Q: The target is a DOMON-like domain-containing protein from Desulfobulbaceae bacterium A2.

Target sequence: MQAAGRQCCSLVPWPGSVLPPDLSVTCQLVRDGVTFSLRYRLAGELAGLALPEALARPERRDGLWQESCFEFFVKPAGGSGYWEGNISPAGHWNLYYFSDYRLGMCQETAVMPPVVRQERQARSLLLEVGFSFERLLTPVTPCCLALSAVVRTTAGQTSYWALNHPASQPDFHHRQGFIFSL

Starting minibinder: KLSKLELEKIFLKAFLEFPEEYEFDPDNIREQAKEILKKYKKKHKDVKDVEFDEEAIEAFEMYIRHFLR

Predicted starting complex, target first:
């Protein structure tokens, strides 16, 4: 997997998750300068999943991970800090900054609302998002990224999806999960 | 009195140290947070004189809720 161009990857569910048959989560990730564009695809039997419909006016919100939520993490070279981006199926979003592994959490203020586009079909949900880091990075700042998702069922069950699961419990912030160099 | 960041460092260490498999009950996370901080304070001399008042316990509860993935 290379940092340049369009990359497609599959997210892996936490082992032993209770899942509908044939559910998969994939993502395409592209960096253009200071903009990170992600295309998540949730595919399979969607009927039992908690996937709110797209909204005309989505908002910035805390706590999106408590429901179905697509996530990415950006860690620039040369420091301990990183960002966590969250996007709900409805289009709600947030961007948090951490000064070190799970420390110093705050809402990032130097960001404009992202453009979010959703397309739902009988057996797939496509969610596309572009985040500009114009005030936070330079176009040449090297970054490592991690990708993840939280998928909830209407029965209240939760599965945790990530590029890998390096710890003994779900941990989307784990340093070994930042495997995309861009 | 500890800064926010110093308190968060304690929270992180305490969360990771006890227990290996967390089954946090959403209705009982505050009491679980109290128990974890009590155990941590008992085992760690650098924080033996730190007072974890109700505000600190609430902050740890919220920290745990963010950490659970």
């Amino acid at each position: 997997m290379q940092a340049a161009g369009r990359q497609c990857c599959s997210l892996v569910p936490w082992p032993g998750s209770v899942l509908p048959p044939d559910l998969s989560v994939t993502c395409q990730l592209v960096r253009d300068g200071v903009t990170f564009s992600l295309r998540y695809r949730l595919a399979g039997e969607l009927a039992g999943l908690a996937l709110p419909e797209a909204l005309a006016r989505p908002e910035r919100r805390d706590g999106l991970w408590q429901e179905s939520c697509f996530e990415f993490f950006v860690k620039p070279a040369g420091g301990s800090g990183y960002w966590e981006g969250n996007i709900s199926p409805a289009g709600h979003w947030n961007l948090y900054y951490f000064s070190d592994y799970r420390l110093g959490m705050c809402q990032e203020t130097a960001v404009m609302p992202p453009v979010v586009r959703q397309e739902r079909q009988a057996r797939s949900l496509l969610l596309e998002v572009g985040f500009s880091f114009e005030r936070l990075l330079t176009p040449v700042t090297p970054c490592c990224l991690a990708l993840s998702a939280v998928v909830r069922t209407t029965a209240g069950q939760t599965s945790y999806w990530a590029l890998n699961h390096p710890a003994s419990q779900p941990d989307f912030h784990h340093r070994q999960g930042f495997i995309f160099s861009l | 009195k500890l800064s926010k960041l110093e308190l968060e460092k304690i929270f992180l260490k305490a969360f990771l140290e006890f227990p290996e498999e967390y089954e946090f009950d959403p209705d009982n996370i505050r009491e679980q947070a109290k128990e974890i901080l009590k155990k941590y304070k008992k085992k760690h001399k650098d924080v033996k004189d730190v007072e974890f008042d109700e505000e600190a316990i609430e902050a740890f509860e919220m920290y745990i809720r963010h950490f659970l993935r």

A: All structures and binding outcomes here are computed predictions, not measurements.

Q: The first round is Arg69Glu. The binder's terminal Arg69 rests against target Trp65, Tyr160 and Phe172 and forms salt bridges with Glu71 and Glu84. In which direction does the replacement push predicted binding?

A: Sharply downward. No reliable binding arrangement emerges, probably because a negative side chain now faces two target glutamates.

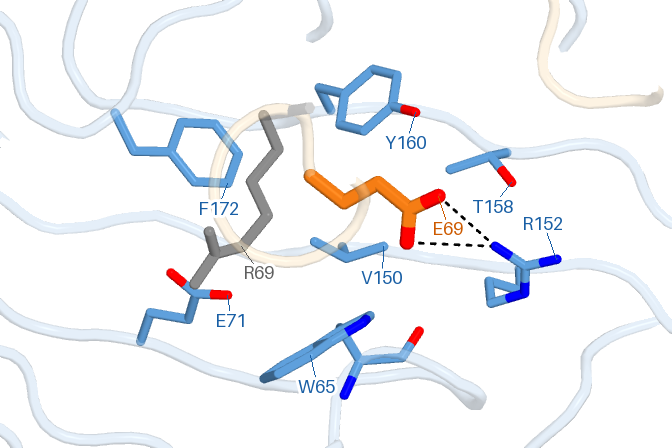
Arg69Glu, with the old side chain gray, the new one orange, and target residues including Trp65, Glu71 and Tyr160 blue. The close-ups each come from a single predicted structure, whose polar contacts are dashed; the discussion ignores those that don't recur across predictions.

Q: Next come Phe15Gln, Phe67Glu and Arg69Trp. Binder Phe15 grazes target Gln169, Phe67 lies against Tyr101 and Arg102, and Arg69 holds those salt bridges. What verdict would you give the trio?

A: Unfavourable; predicted binding falls steeply, and the binder's placement is uncertain. Tryptophan cannot form salt bridges, though any of the three replacements could contribute.

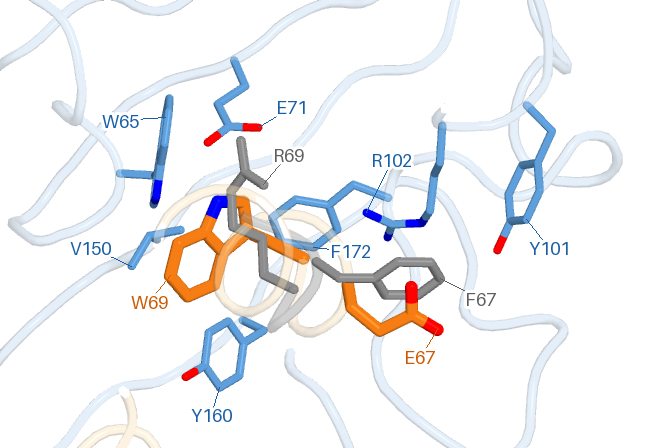
Arg69Trp and Phe67Glu, with target Trp65, Glu71, Tyr101 and Arg102.

Q: Binder Arg65, in helix 3, only brushes target Trp65. In the model, does Arg65Lys tighten or loosen the complex?

A: Neither; modelled binding is about the same, so arginine stays. Lysine lightly touches target Trp65 and Gln66, and keeping the charge at this peripheral site probably disturbs little.

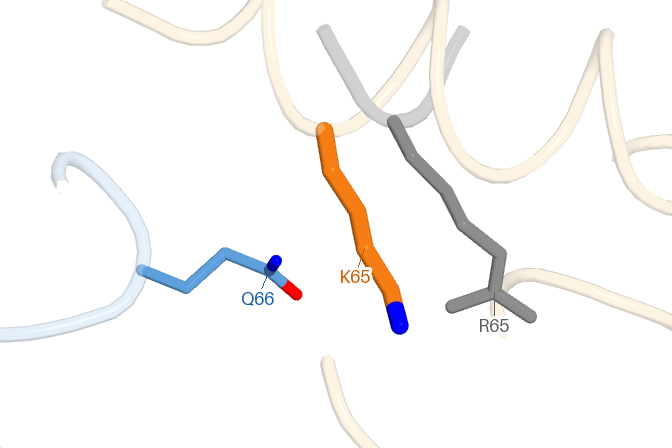
Arg65Lys beside target Gln66.

Q: Binder Leu12, in helix 1, nestles against target Tyr101 and Leu103. True or false: Leu12Ala is predicted to bind less tightly than the best design so far.

A: True, much less tightly, with no dependable placement on the target. Alanine is probably too short to cover this hydrophobic patch.

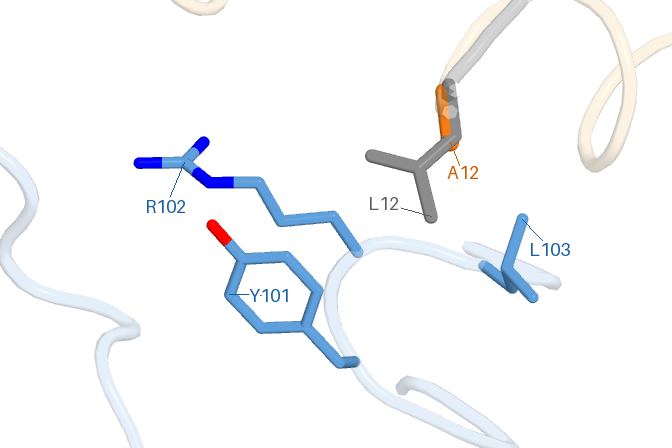
Leu12Ala laid onto the earlier design's pose, with target Tyr101, Arg102 and Leu103.

Q: What's the likely effect of Phe67Trp, where the binder's ring meets target Tyr101 and Arg102?

A: Likely no real change in predicted binding, so it is not kept. Tryptophan touches the same pair, and binder Arg65 gains a backbone hydrogen bond to target Trp65. The site seems to accept a larger ring without rewarding it.

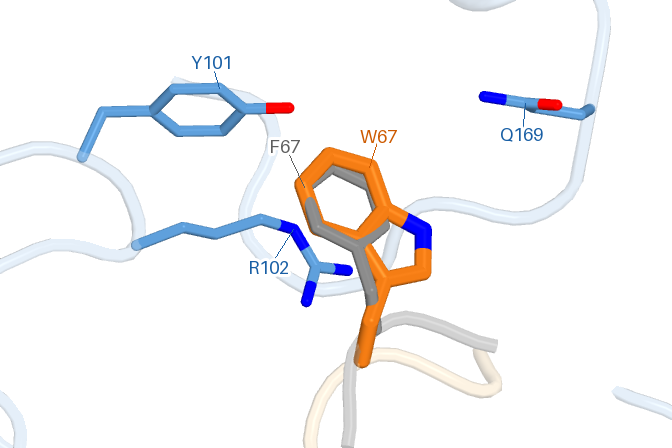
Phe67Trp with target Tyr101, Arg102 and Gln169.

Q: Now Phe67Trp comes with Glu8Gln and Phe15Ile. Binder Glu8 hydrogen-bonds to the backbone of target Gly104, while Phe15 skims Gln169. Is this variant predicted to be the better binder?

A: No, predicted comparable, and the starting design stays. Gln8 keeps the hydrogen bond, which apparently needs no charge. Ile15 has no lasting contact, while Trp67 retains the packing and adds a backbone hydrogen bond to target Arg102.

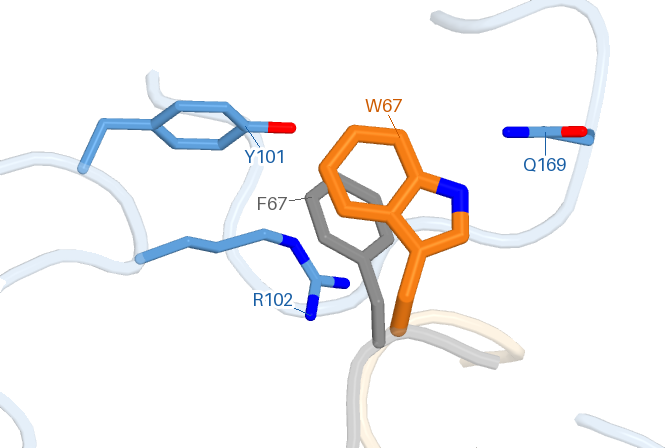
Phe67Trp within this combination, near target Tyr101, Arg102 and Gln169.

Q: Binder Lys9 leans on target Leu103, Glu20 has no stable partner on the target, and Phe67 meets Tyr101 and Arg102. In which direction do Lys9Arg, Glu20Arg and Phe67Ile push computed binding?

A: Downward, and the model cannot place the binder with confidence. Branched isoleucine may fit less well than a flat ring, but its effect is not isolated.

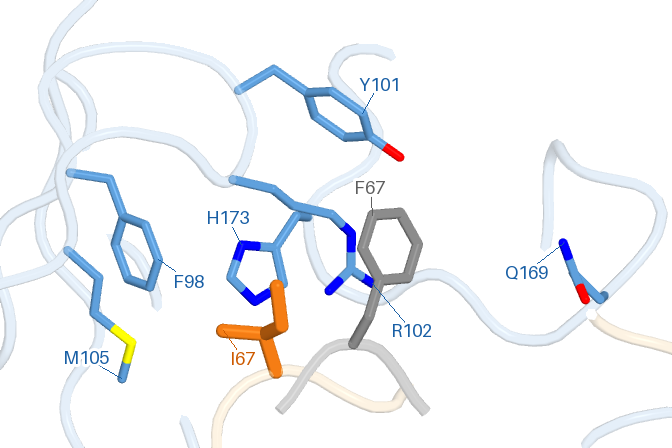
Phe67Ile among target Phe98, Tyr101, Arg102 and Met105.

Q: Binder Leu5 grazes target Ser99, Leu103 and Gly104, Leu12 covers Tyr101 and Leu103, and Tyr63 hydrogen-bonds to the Arg102 backbone. What is your verdict on Leu5Ala, Leu12Phe and Tyr63Lys together?

A: Unfavourable; predicted binding drops greatly, leaving no trustworthy complex. Phenylalanine may crowd the patch, and lysine may be repelled by target Arg102, but this round cannot separate the causes.

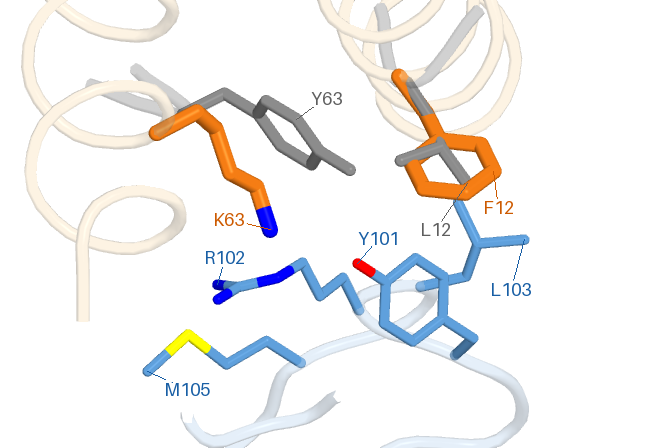
Leu12Phe and Tyr63Lys with target Tyr101, Arg102, Leu103 and Met105.

Q: Binder Lys4 brushes target Met105, Leu16 makes no regular contact, and His66 sits against Trp65 and Met105. Do Lys4Glu, Leu16Ile and His66Gln tighten or loosen the modelled complex?

A: They loosen it, and its geometry becomes uncertain. Losing the histidine ring's packing is a plausible cause, although the other replacements may share the blame.

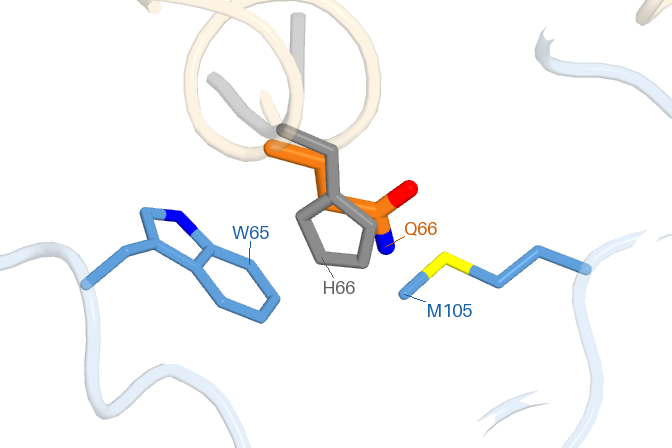
His66Gln with target Trp65 and Met105.

Q: Take Lys9Leu, Leu16Met and Phe67Glu. Binder Lys9 touches target Leu103, Leu16 nothing steadily, and Phe67 both Tyr101 and Arg102. True or false: this variant is predicted to bind less tightly than the best design so far.

A: True, by a wide margin, with no clear docking position. Glutamate may be a poor substitute for an aromatic surface, yet both rounds containing Phe67Glu also change other residues.

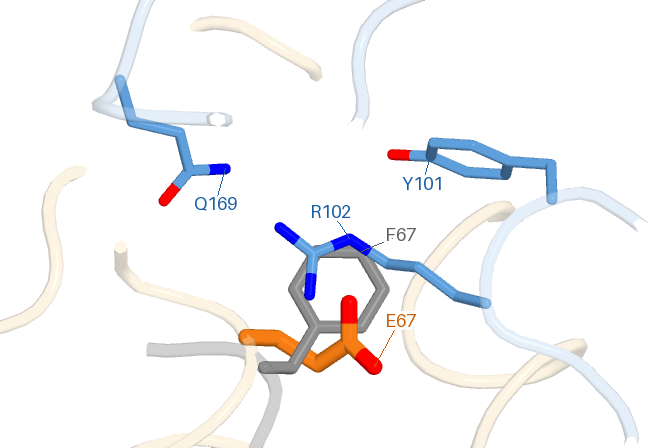
Phe67Glu near target Tyr101, Arg102 and Gln169.

Q: Binder Phe15, in helix 1, makes only glancing contact with target Gln169. What's the likely effect of Phe15Leu alone?

A: Likely a large gain in predicted binding, and this becomes the best design so far. Leu15 has no steady target contact, so its own contacts do not explain the gain. It may help the helices settle, as binder His66 now reaches target Glu84 and Phe98. Isoleucine and glutamine bring no gain here, but their accompanying replacements cloud the comparison.

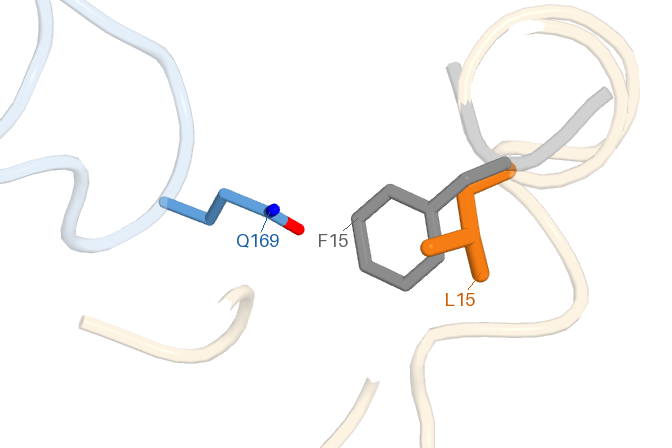
Phe15Leu with target Gln169.

Q: With Leu15 in place, consider Arg69Phe. Binder Arg69 still pairs with target Glu71 and Glu84 amid Trp65, Tyr160 and Phe172. Is this variant predicted to be the better binder?

A: No, predicted far worse. The binder shifts, Phe69 rests on target Tyr160 and Pro170, and the salt bridges vanish. Binder His66 also loses its hydrogen bond to Glu84 and its packing against Phe98. Together with the glutamate and tryptophan results, this suggests the pocket needs positive charge as well as packing.

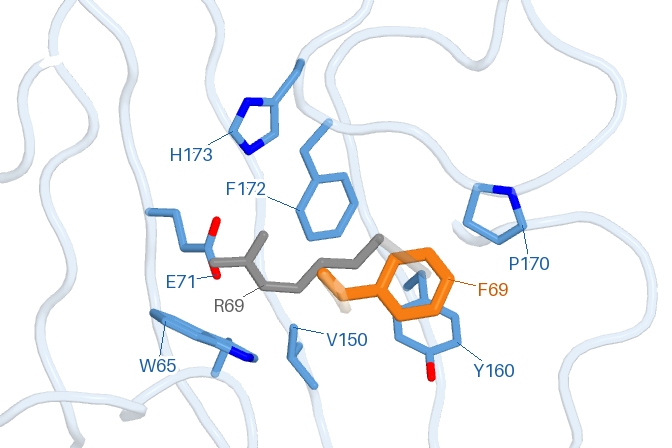
Arg69Phe among target Trp65, Glu71, Tyr160, Pro170 and Phe172.

Q: Binder Leu12 still covers target Tyr101 and Leu103. In which direction does Leu12Phe, by itself, push predicted binding?

A: Steeply downward, with no convincing bound arrangement. Since both smaller alanine and bulkier phenylalanine fare badly, the patch appears to select for shape beyond mere hydrophobicity.

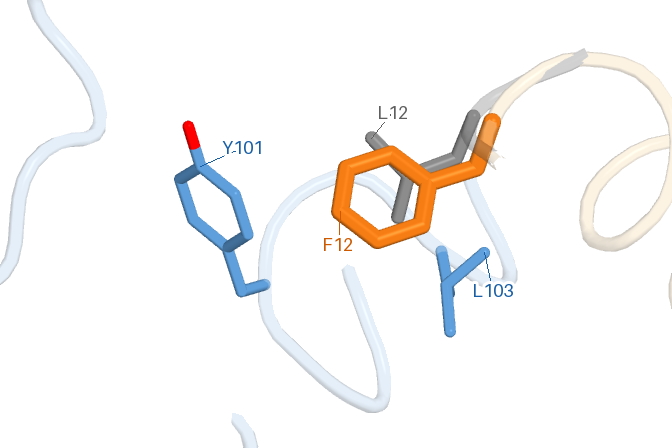
Leu12Phe with target Tyr101 and Leu103.

Q: Binder Glu8 hydrogen-bonds to the target's Gly104 backbone, Pro19 has no consistent contact, and Met62 skims Gln66. What verdict would you give Glu8Asp, Pro19Lys and Met62Lys?

A: Favourable; predicted binding goes up, and all three join Leu15 in the best design so far. Asp8 rests on target Leu103 and hydrogen-bonds to the backbones of Gly104 and Met105, perhaps because its shorter reach suits that loop. Lys19 packs against and hydrogen-bonds to target Gln169, and removing proline may steady helix 1. Binder Lys62 forms a salt bridge with target Asp62. Each could help, but none can be credited alone.

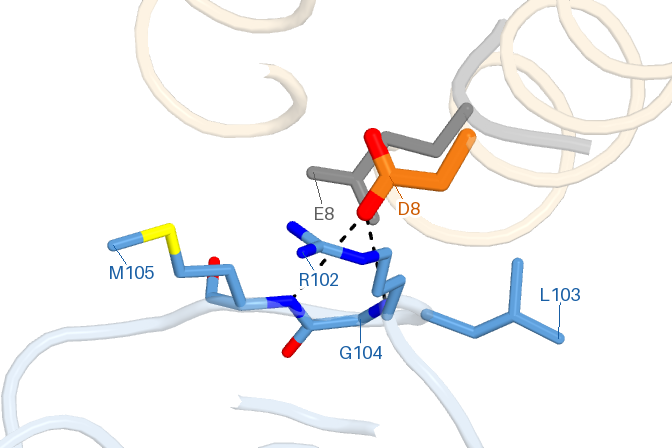
Glu8Asp beside target Arg102, Leu103, Gly104 and Met105.

Q: In that design, Leu12Asn replaces the binder leucine lying on target Tyr101 and Leu103. True or false: the variant is predicted to bind less tightly than the best design so far.

A: True, far less tightly. Asn12 only brushes target Tyr101, Arg102 and Leu103. A small polar amide probably cannot reproduce leucine's snug, nonpolar fit.

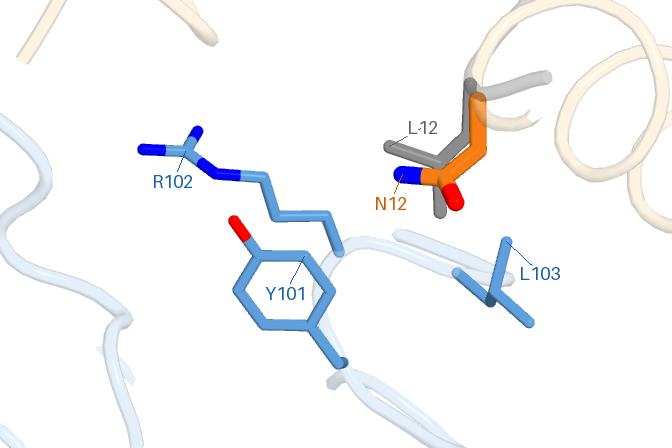
Leu12Asn with target Tyr101, Arg102 and Leu103.

Q: Binder His44 sits in a loop with no persistent target contact. What's the likely effect of His44Asn?

A: Likely no real change in computed binding, so histidine stays. Asn44 does not engage the target either, presumably because the loop lies away from the interface.

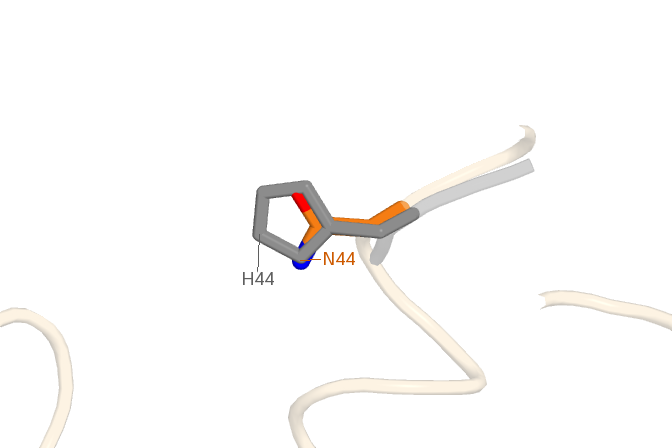
His44Asn, with no target residue close enough to draw.

Q: Which design comes out best overall?

A: The one carrying Glu8Asp, Phe15Leu, Pro19Lys and Met62Lys. It is predicted to bind far better than the start, with a confidently modelled interface.

Final sequence: KLSKLELDKIFLKALLEFKEEYEFDPDNIREQAKEILKKYKKKHKDVKDVEFDEEAIEAFEKYIRHFLR

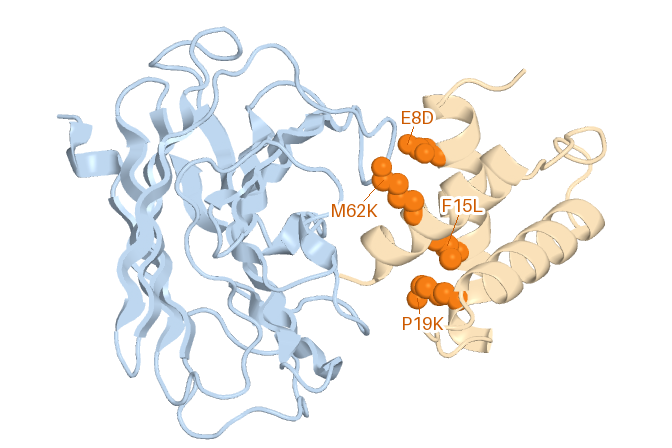
The whole final complex, with the target pale blue, the binder pale orange and side chains that differ from the start as orange spheres.

Q: What does this target want from a binder?

A: The predictions favour two anchors. One is arginine at binder position 69, pairing with target Glu71 and Glu84 while lying against Trp65, Tyr160 and Phe172. The other is leucine at 12, fitted to target Tyr101 and Leu103. Leucine also clearly beats phenylalanine at 15, apparently indirectly.

Less certainly, they favour keeping binder Lys9 against target Leu103, Tyr63 bonded to the Arg102 backbone, His66 by Trp65 and Glu84, and an aromatic ring at 67 against Arg102. Binder Asp8, Lys19 and Lys62 are favoured as a set, offering polar partners to the target's Gly104–Met105 backbone, Gln169 and Asp62.

The predictions argue against acidic or aromatic residues at 69 and against smaller, bulkier or polar ones at 12. Glutamate or isoleucine at 67 also looks risky, though that evidence comes only from combined replacements.